# Tuning a nanobody against a Vulgatibacter DUF2203 protein

The starting design is a 113-residue nanobody with no reliably predicted position on its target, a DUF2203 domain-containing protein from Vulgatibacter.

Target sequence: MPSRLFSQSEANSLVPTLQLSFATISEMRSGVEELLADLASGDPTRIAGILRGEEPVPPGEEPRIEKLQSLIVELGEAVESVVAQGVIIQELDPGMVDFPSLFDGRVVLLSWQYGEHAVEYFHELDDGFESRAPLPDAHPVLH

Starting nanobody: QVQLQESGGGLVQPGGSLRLSCAASGTRLRIGLMGWYRQAPGKERELVASIFNGIFTAYAESVEGRFTISRDNVKNTLYLQMNSLKPEDTAMYYCRDEMEASWGQGTQVTVSS

All structures and verdicts here come from computation, not from binding measurements. Residues are numbered sequentially along each chain, without an antibody scheme. Each step makes substitutions in the incumbent, the best nanobody so far, and is judged against it.

## Step 1: Leucine in place of Ile55

Ile55 lies in CDR2, the nanobody's second binding loop, and has no dependable target contacts. With leucine there, the design ranks about the same. Moving the side chain's branch point leaves the pose unresolved, and isoleucine stays.

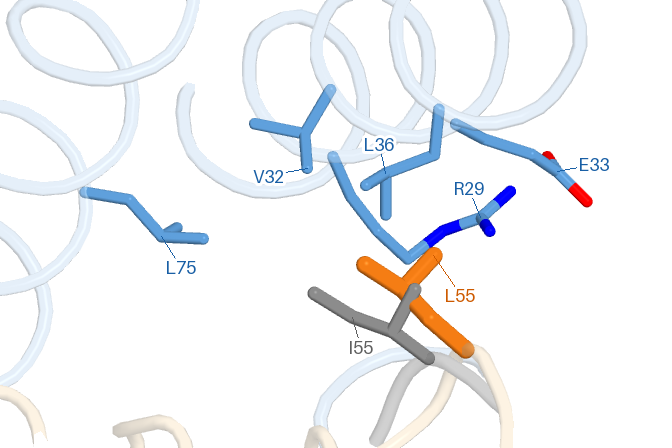
Leucine in place of Ile55, with the old side chain gray, the new one orange, and target residues including Arg29, Val32 and Glu33 blue. Only one of the repeated predictions is pictured each time, with dashes for its possible hydrogen bonds; the text goes by what most predictions agree on, which may be fewer bonds.

## Step 2: Isoleucine in place of Leu29

The opposite exchange puts isoleucine at Leu29 in CDR1, which likewise has no assignable partner. The predicted effect is neutral. No clear pose emerges from this conservative substitution, and it is dropped.

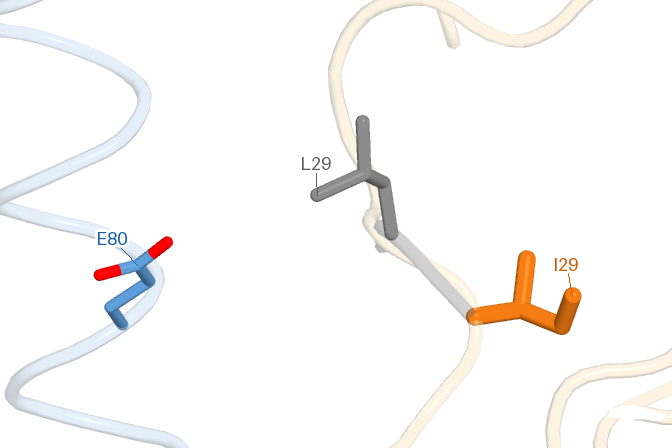
Isoleucine in place of Leu29, shown with target Glu80.

## Step 3: Serine, lysine and leucine in place of Arg30, Leu33 and Ser50

CDR1 loses a positive charge at Arg30 and gains one at Leu33, while Ser50 in CDR2 becomes hydrophobic. None has established contacts. The variant is a poorer predicted binder and is discarded, its placement too uncertain to suggest why.

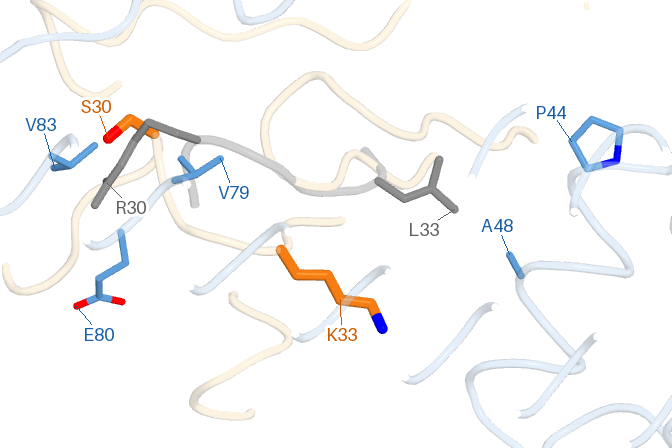
Serine and lysine in place of Arg30 and Leu33, with target residues including Pro44, Ala48 and Glu80.

## Step 4: Isoleucine in place of Phe56

Phe56 in CDR2, whose partners are undefined, trades its ring for a smaller, branched hydrocarbon. This is predicted to impair binding, so phenylalanine remains. There is no reliable pose to consult, but hydrophobicity alone seems insufficient here.

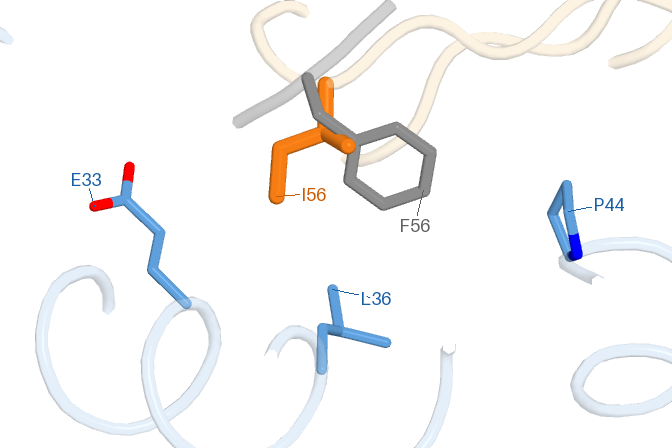
Isoleucine in place of Phe56, with target Glu33, Leu36 and Pro44.

## Step 5: Methionine, asparagine and isoleucine in place of Gly54, Phe56 and Ala101

Gly54 in CDR2 and Ala101 in CDR3 gain bulk, and Phe56 becomes polar, all without known contacts beforehand. The design ranks lower and is set aside. Its pose is uncertain, and the loss cannot be assigned to one substitution.

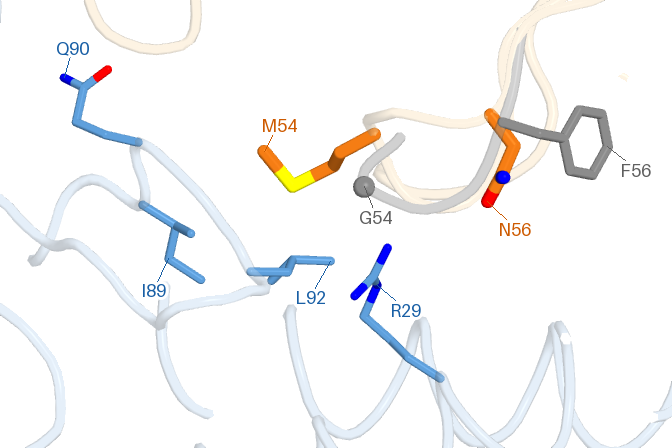
Methionine and asparagine in place of Gly54 and Phe56, the old binder overlaid on the new pose, with target Arg29, Ile89, Gln90 and Leu92.

## Step 6: Phenylalanine, valine and glutamate in place of Leu33, Gly54 and Phe56

Starting again without defined contacts, this step adds a ring to CDR1 and puts a branched residue and an acid into CDR2. The predicted effect is negative, and the incumbent holds. No trustworthy interface appears to explain the result.

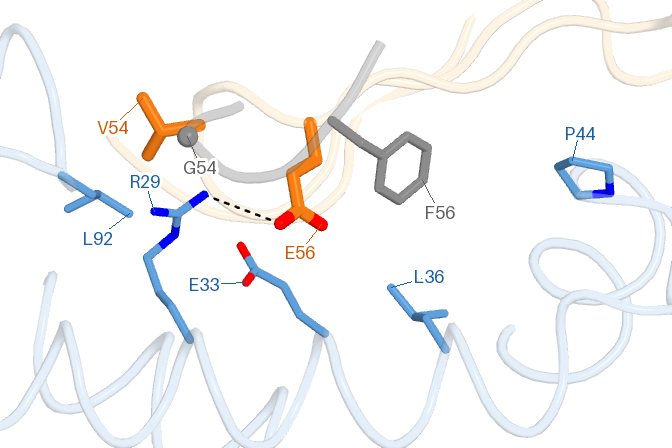
Glutamate and valine in place of Phe56 and Gly54, with target residues including Arg29, Leu36 and Leu92.

## Step 7: Aspartate in place of Phe56

Phe56, with no settled partner, becomes a short acid. The nanobody is predicted to bind more weakly, again without a clear pose, and the substitution is rejected. Every variant lacking this ring has ranked lower, suggesting that its size or flat shape matters.

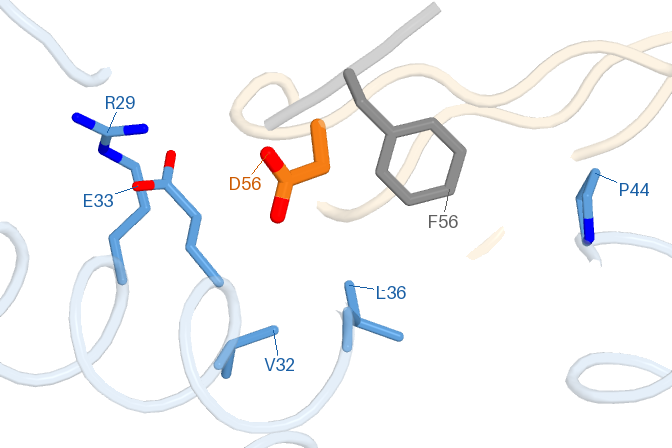
Aspartate in place of Phe56, with target residues including Glu33, Leu36 and Pro44.

## Step 8: Aspartate in place of Gly54

The same acid now replaces Gly54, which has neither a side chain nor assignable contacts. The result is a far better predicted binder and becomes the incumbent.

A well-defined pose appears. Asp54 forms a salt bridge and a backbone hydrogen bond with target Arg29, rests against target Glu91 and Leu92, and hydrogen-bonds to the backbone of target Leu92 and Asp93. It probably anchors CDR2 between a helix and a loop of the target, outweighing repulsion from the nearby Glu91.

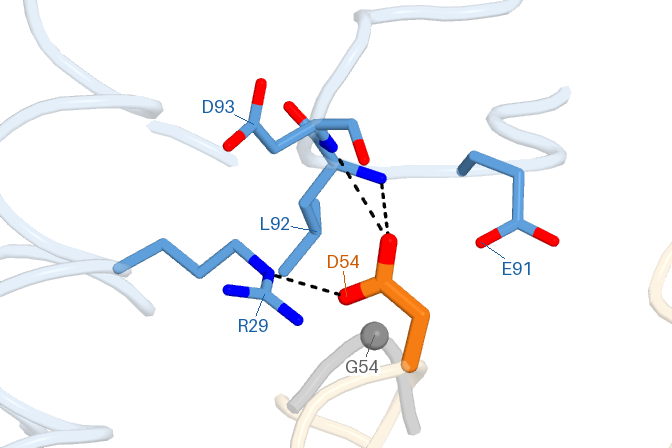
Aspartate in place of Gly54, with target Arg29, Glu91, Leu92 and Asp93.

## Step 9: Tryptophan, leucine and tryptophan in place of Asp54, Ile55 and Glu98

Asp54 holds the polar network just described, and Ile55 lies against target Arg29, Val32 and Glu33. Glu98 in CDR3 touches target Ala48 and pairs with target Arg52. With all three replaced, the design ranks far lower and is abandoned.

The pose becomes uncertain again. Tryptophan cannot reproduce either acid's salt bridge, a plausible cause, although the individual effects are not separated.

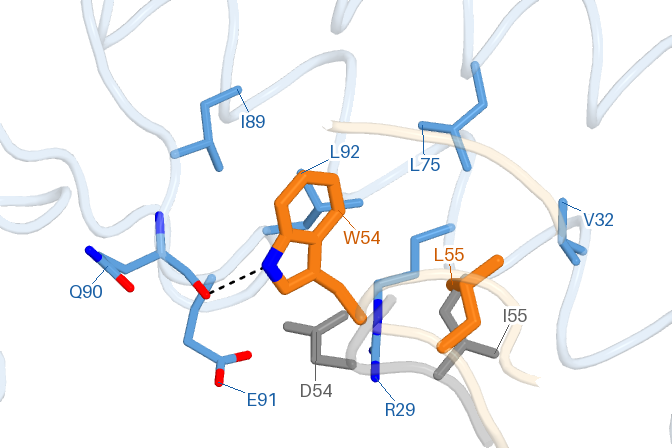
Tryptophan and leucine in place of Asp54 and Ile55, with target residues including Arg29, Val32 and Leu92.

## Step 10: Methionine, leucine and phenylalanine in place of Arg30, Ile55 and Met99

Arg30 forms a salt bridge with target Glu80, Ile55 leans on the helix bearing target Arg29, and Met99 in CDR3 only grazes target Ile72. Together the substitutions are predicted to improve binding, and all carry forward.

In a shifted pose, Met30 meets target Ile89 and Leu92, Leu55 touches target Arg29 and Glu33, and Phe99 covers target Leu51 and Ile72. Phe56 also reaches target Pro44, and framework residues Asn73 and Val74 engage target Gln90, though Asp54 loses its backbone hydrogen bond to Arg29. Broader hydrophobic packing may explain the shared gain.

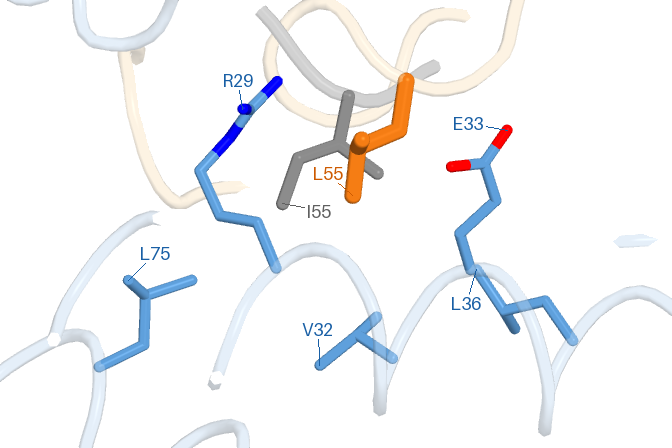
Leucine in place of Ile55, with target residues including Arg29, Val32 and Glu33.

## Step 11: Leucine in place of Asn53

Asn53 in CDR2 makes only glancing contact with target Arg29 and Leu92. With leucine, the nanobody is predicted to bind more tightly and takes over as incumbent.

Leu53 settles against target Leu75, which probably suits a hydrocarbon better than an amide. Meanwhile, target Glu91 loses both its unfavorable closeness to Asp54 and a salt bridge with the nanobody's Arg71.

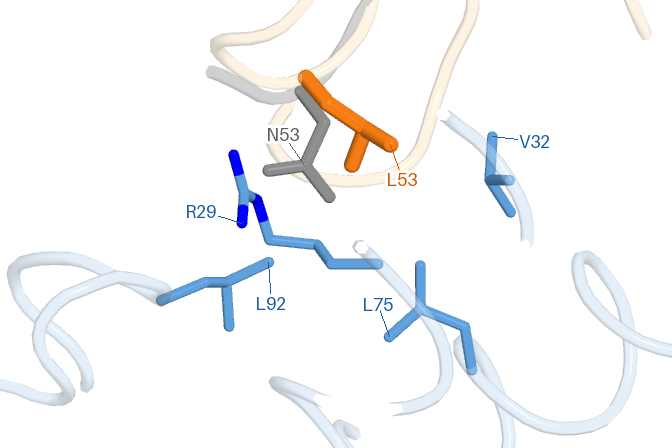
Leucine in place of Asn53, with target Arg29, Val32, Leu75 and Leu92.

## Step 12: Tyrosine, glutamate and methionine in place of Leu53, Asp54 and Phe99

In the incumbent, Leu53 touches target Leu75, Asp54 pairs with target Arg29, and Phe99 rests on target Ala48 and Ile72. The predicted effect of replacing them is strongly negative, so all three stay.

Tyr53 still reaches Leu75, and Met99 contacts target Ala48 and Leu51 but not Ile72. Glu54 hydrogen-bonds to the target backbone yet lacks the Arg29 salt bridge. The longer acid may misplace its charge, though the other substitutions could also contribute.

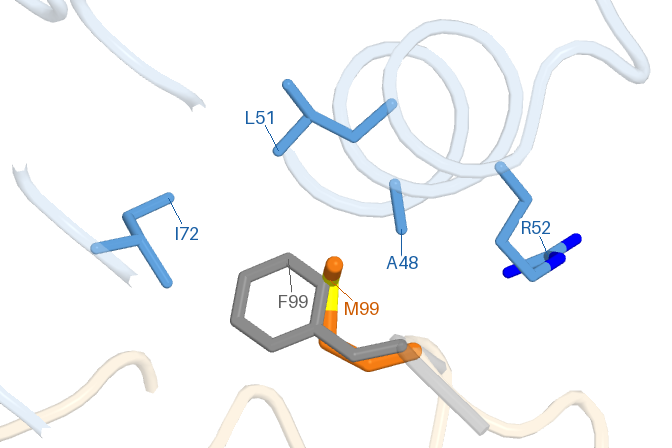
Methionine in place of Phe99, with target Ala48, Leu51, Arg52 and Ile72.

## Step 13: Phenylalanine, isoleucine and valine in place of Arg28, Met30 and Ile31

In CDR1, Arg28 pairs with target Glu80 and touches Val83, Met30 contacts target Ile89 and Leu92, and Ile31 lies on target Leu75, Gly76 and Val79. Predicted binding is essentially unchanged by the substitutions, which are not kept.

All three new residues contact target Val79. Such nonpolar packing may compensate for the missing salt bridge.

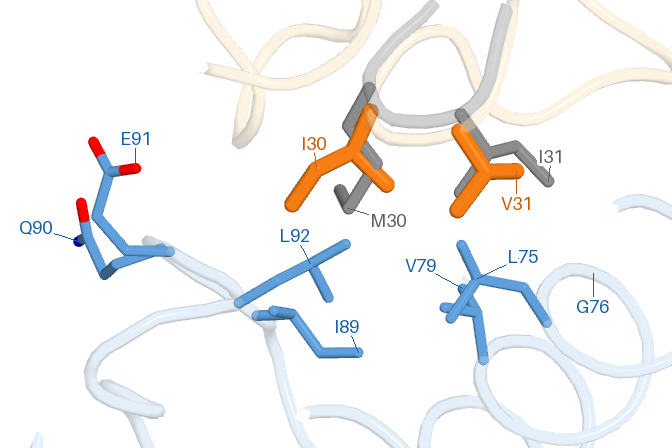
Isoleucine and valine in place of Met30 and Ile31, with target residues including Leu75, Val79 and Leu92.

## Step 14: Aspartate in place of Arg96

Arg96 in CDR3 sits near another positive residue, target Arg52, and aspartate reverses its charge. The variant ranks lower, leaving the incumbent in place.

Asp96 does form a salt bridge with Arg52, but the pose moves. Despite some new contacts, Glu98 loses a backbone hydrogen bond with Arg52, and Phe99 leaves target Ala48. The rearrangement may cost more than the charge pair provides.

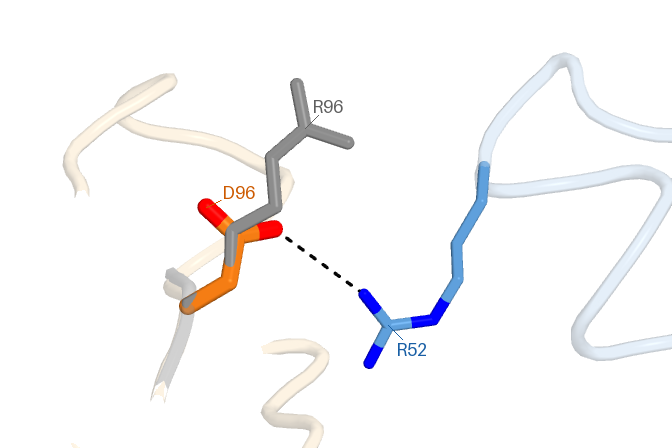
Aspartate in place of Arg96, the old binder overlaid on the new pose, with target Arg52.

## Step 15: Isoleucine, glutamate and serine in place of Arg28, Ser50 and Ala58

Arg28 engages target Glu80 and Val83, whereas Ser50 and Ala58 in CDR2 make no consistent contact. This combination is a better predicted binder and is adopted.

The pose shifts, with Ile28 lying across target Val79, Glu80 and Val83, Glu50 forming a salt bridge with target Arg52, and Ser58 brushing target Thr45. Leu55 also gains target Leu36. The added packing and the new charge pair are both plausible contributors.

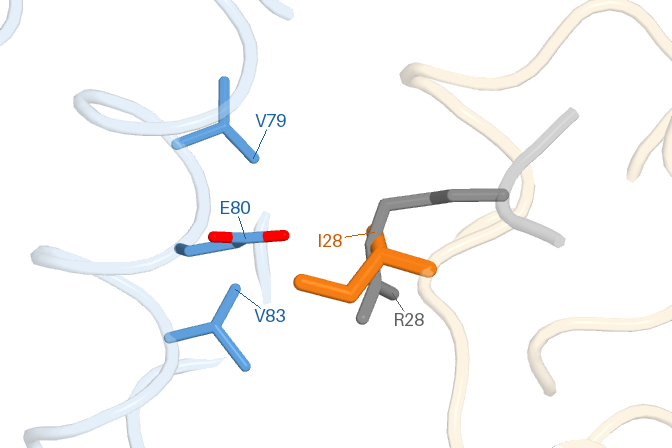
Isoleucine in place of Arg28, with target Val79, Glu80 and Val83.

## Step 16: Alanine in place of Ser58

Ser58, in marginal contact with target Thr45, reverts to alanine. The design ranks about level with the incumbent, which keeps serine. Alanine skims Thr45 just as lightly, so the previous gain probably comes from Ile28, Glu50 or both.

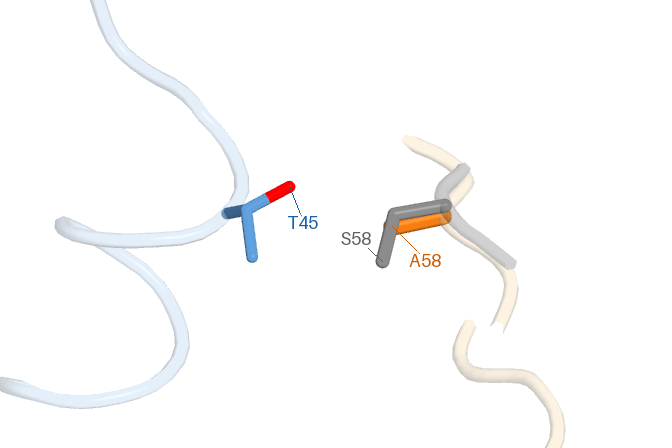
Alanine in place of Ser58, with target Thr45.

## The resulting design and what the target favors

The best design comes from step 15. It carries Ile28, Met30, Glu50, Leu53, Asp54, Leu55, Ser58 and Phe99, ranks far higher than the start, and has a confidently predicted interface.

Final nanobody: QVQLQESGGGLVQPGGSLRLSCAASGTILMIGLMGWYRQAPGKERELVAEIFLDLFTSYAESVEGRFTISRDNVKNTLYLQMNSLKPEDTAMYYCRDEFEASWGQGTQVTVSS

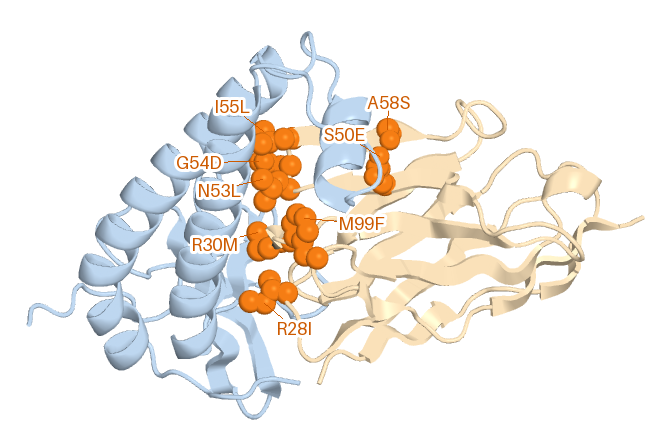
The final complex, with the target pale blue, the nanobody pale orange and side chains that differ from the start as orange spheres.

The predictions most clearly favor aspartate at nanobody position 54, facing target Arg29, and leucine at 53, against target Leu75. Each is supported by a single substitution. Beside them, the model places an aliphatic residue at 55 against target Val32 and Leu36, Phe52 against target Leu36 and Ile72, and Phe56 over target Pro44, Thr45 and Ala48.

With less certainty, because they change in combinations, the predictions favor hydrophobic residues at 28, 30 and 31 around target Val79, phenylalanine at 99 against target Ile72, and glutamate at 50, joining Glu98 beside target Arg52. Position 58 accepts alanine or serine.

The predictions disfavor losing the ring at 56, combinations that replace Asp54 even with glutamate, and aspartate at 96, where an attractive salt bridge comes with a shifted pose and weaker predicted binding.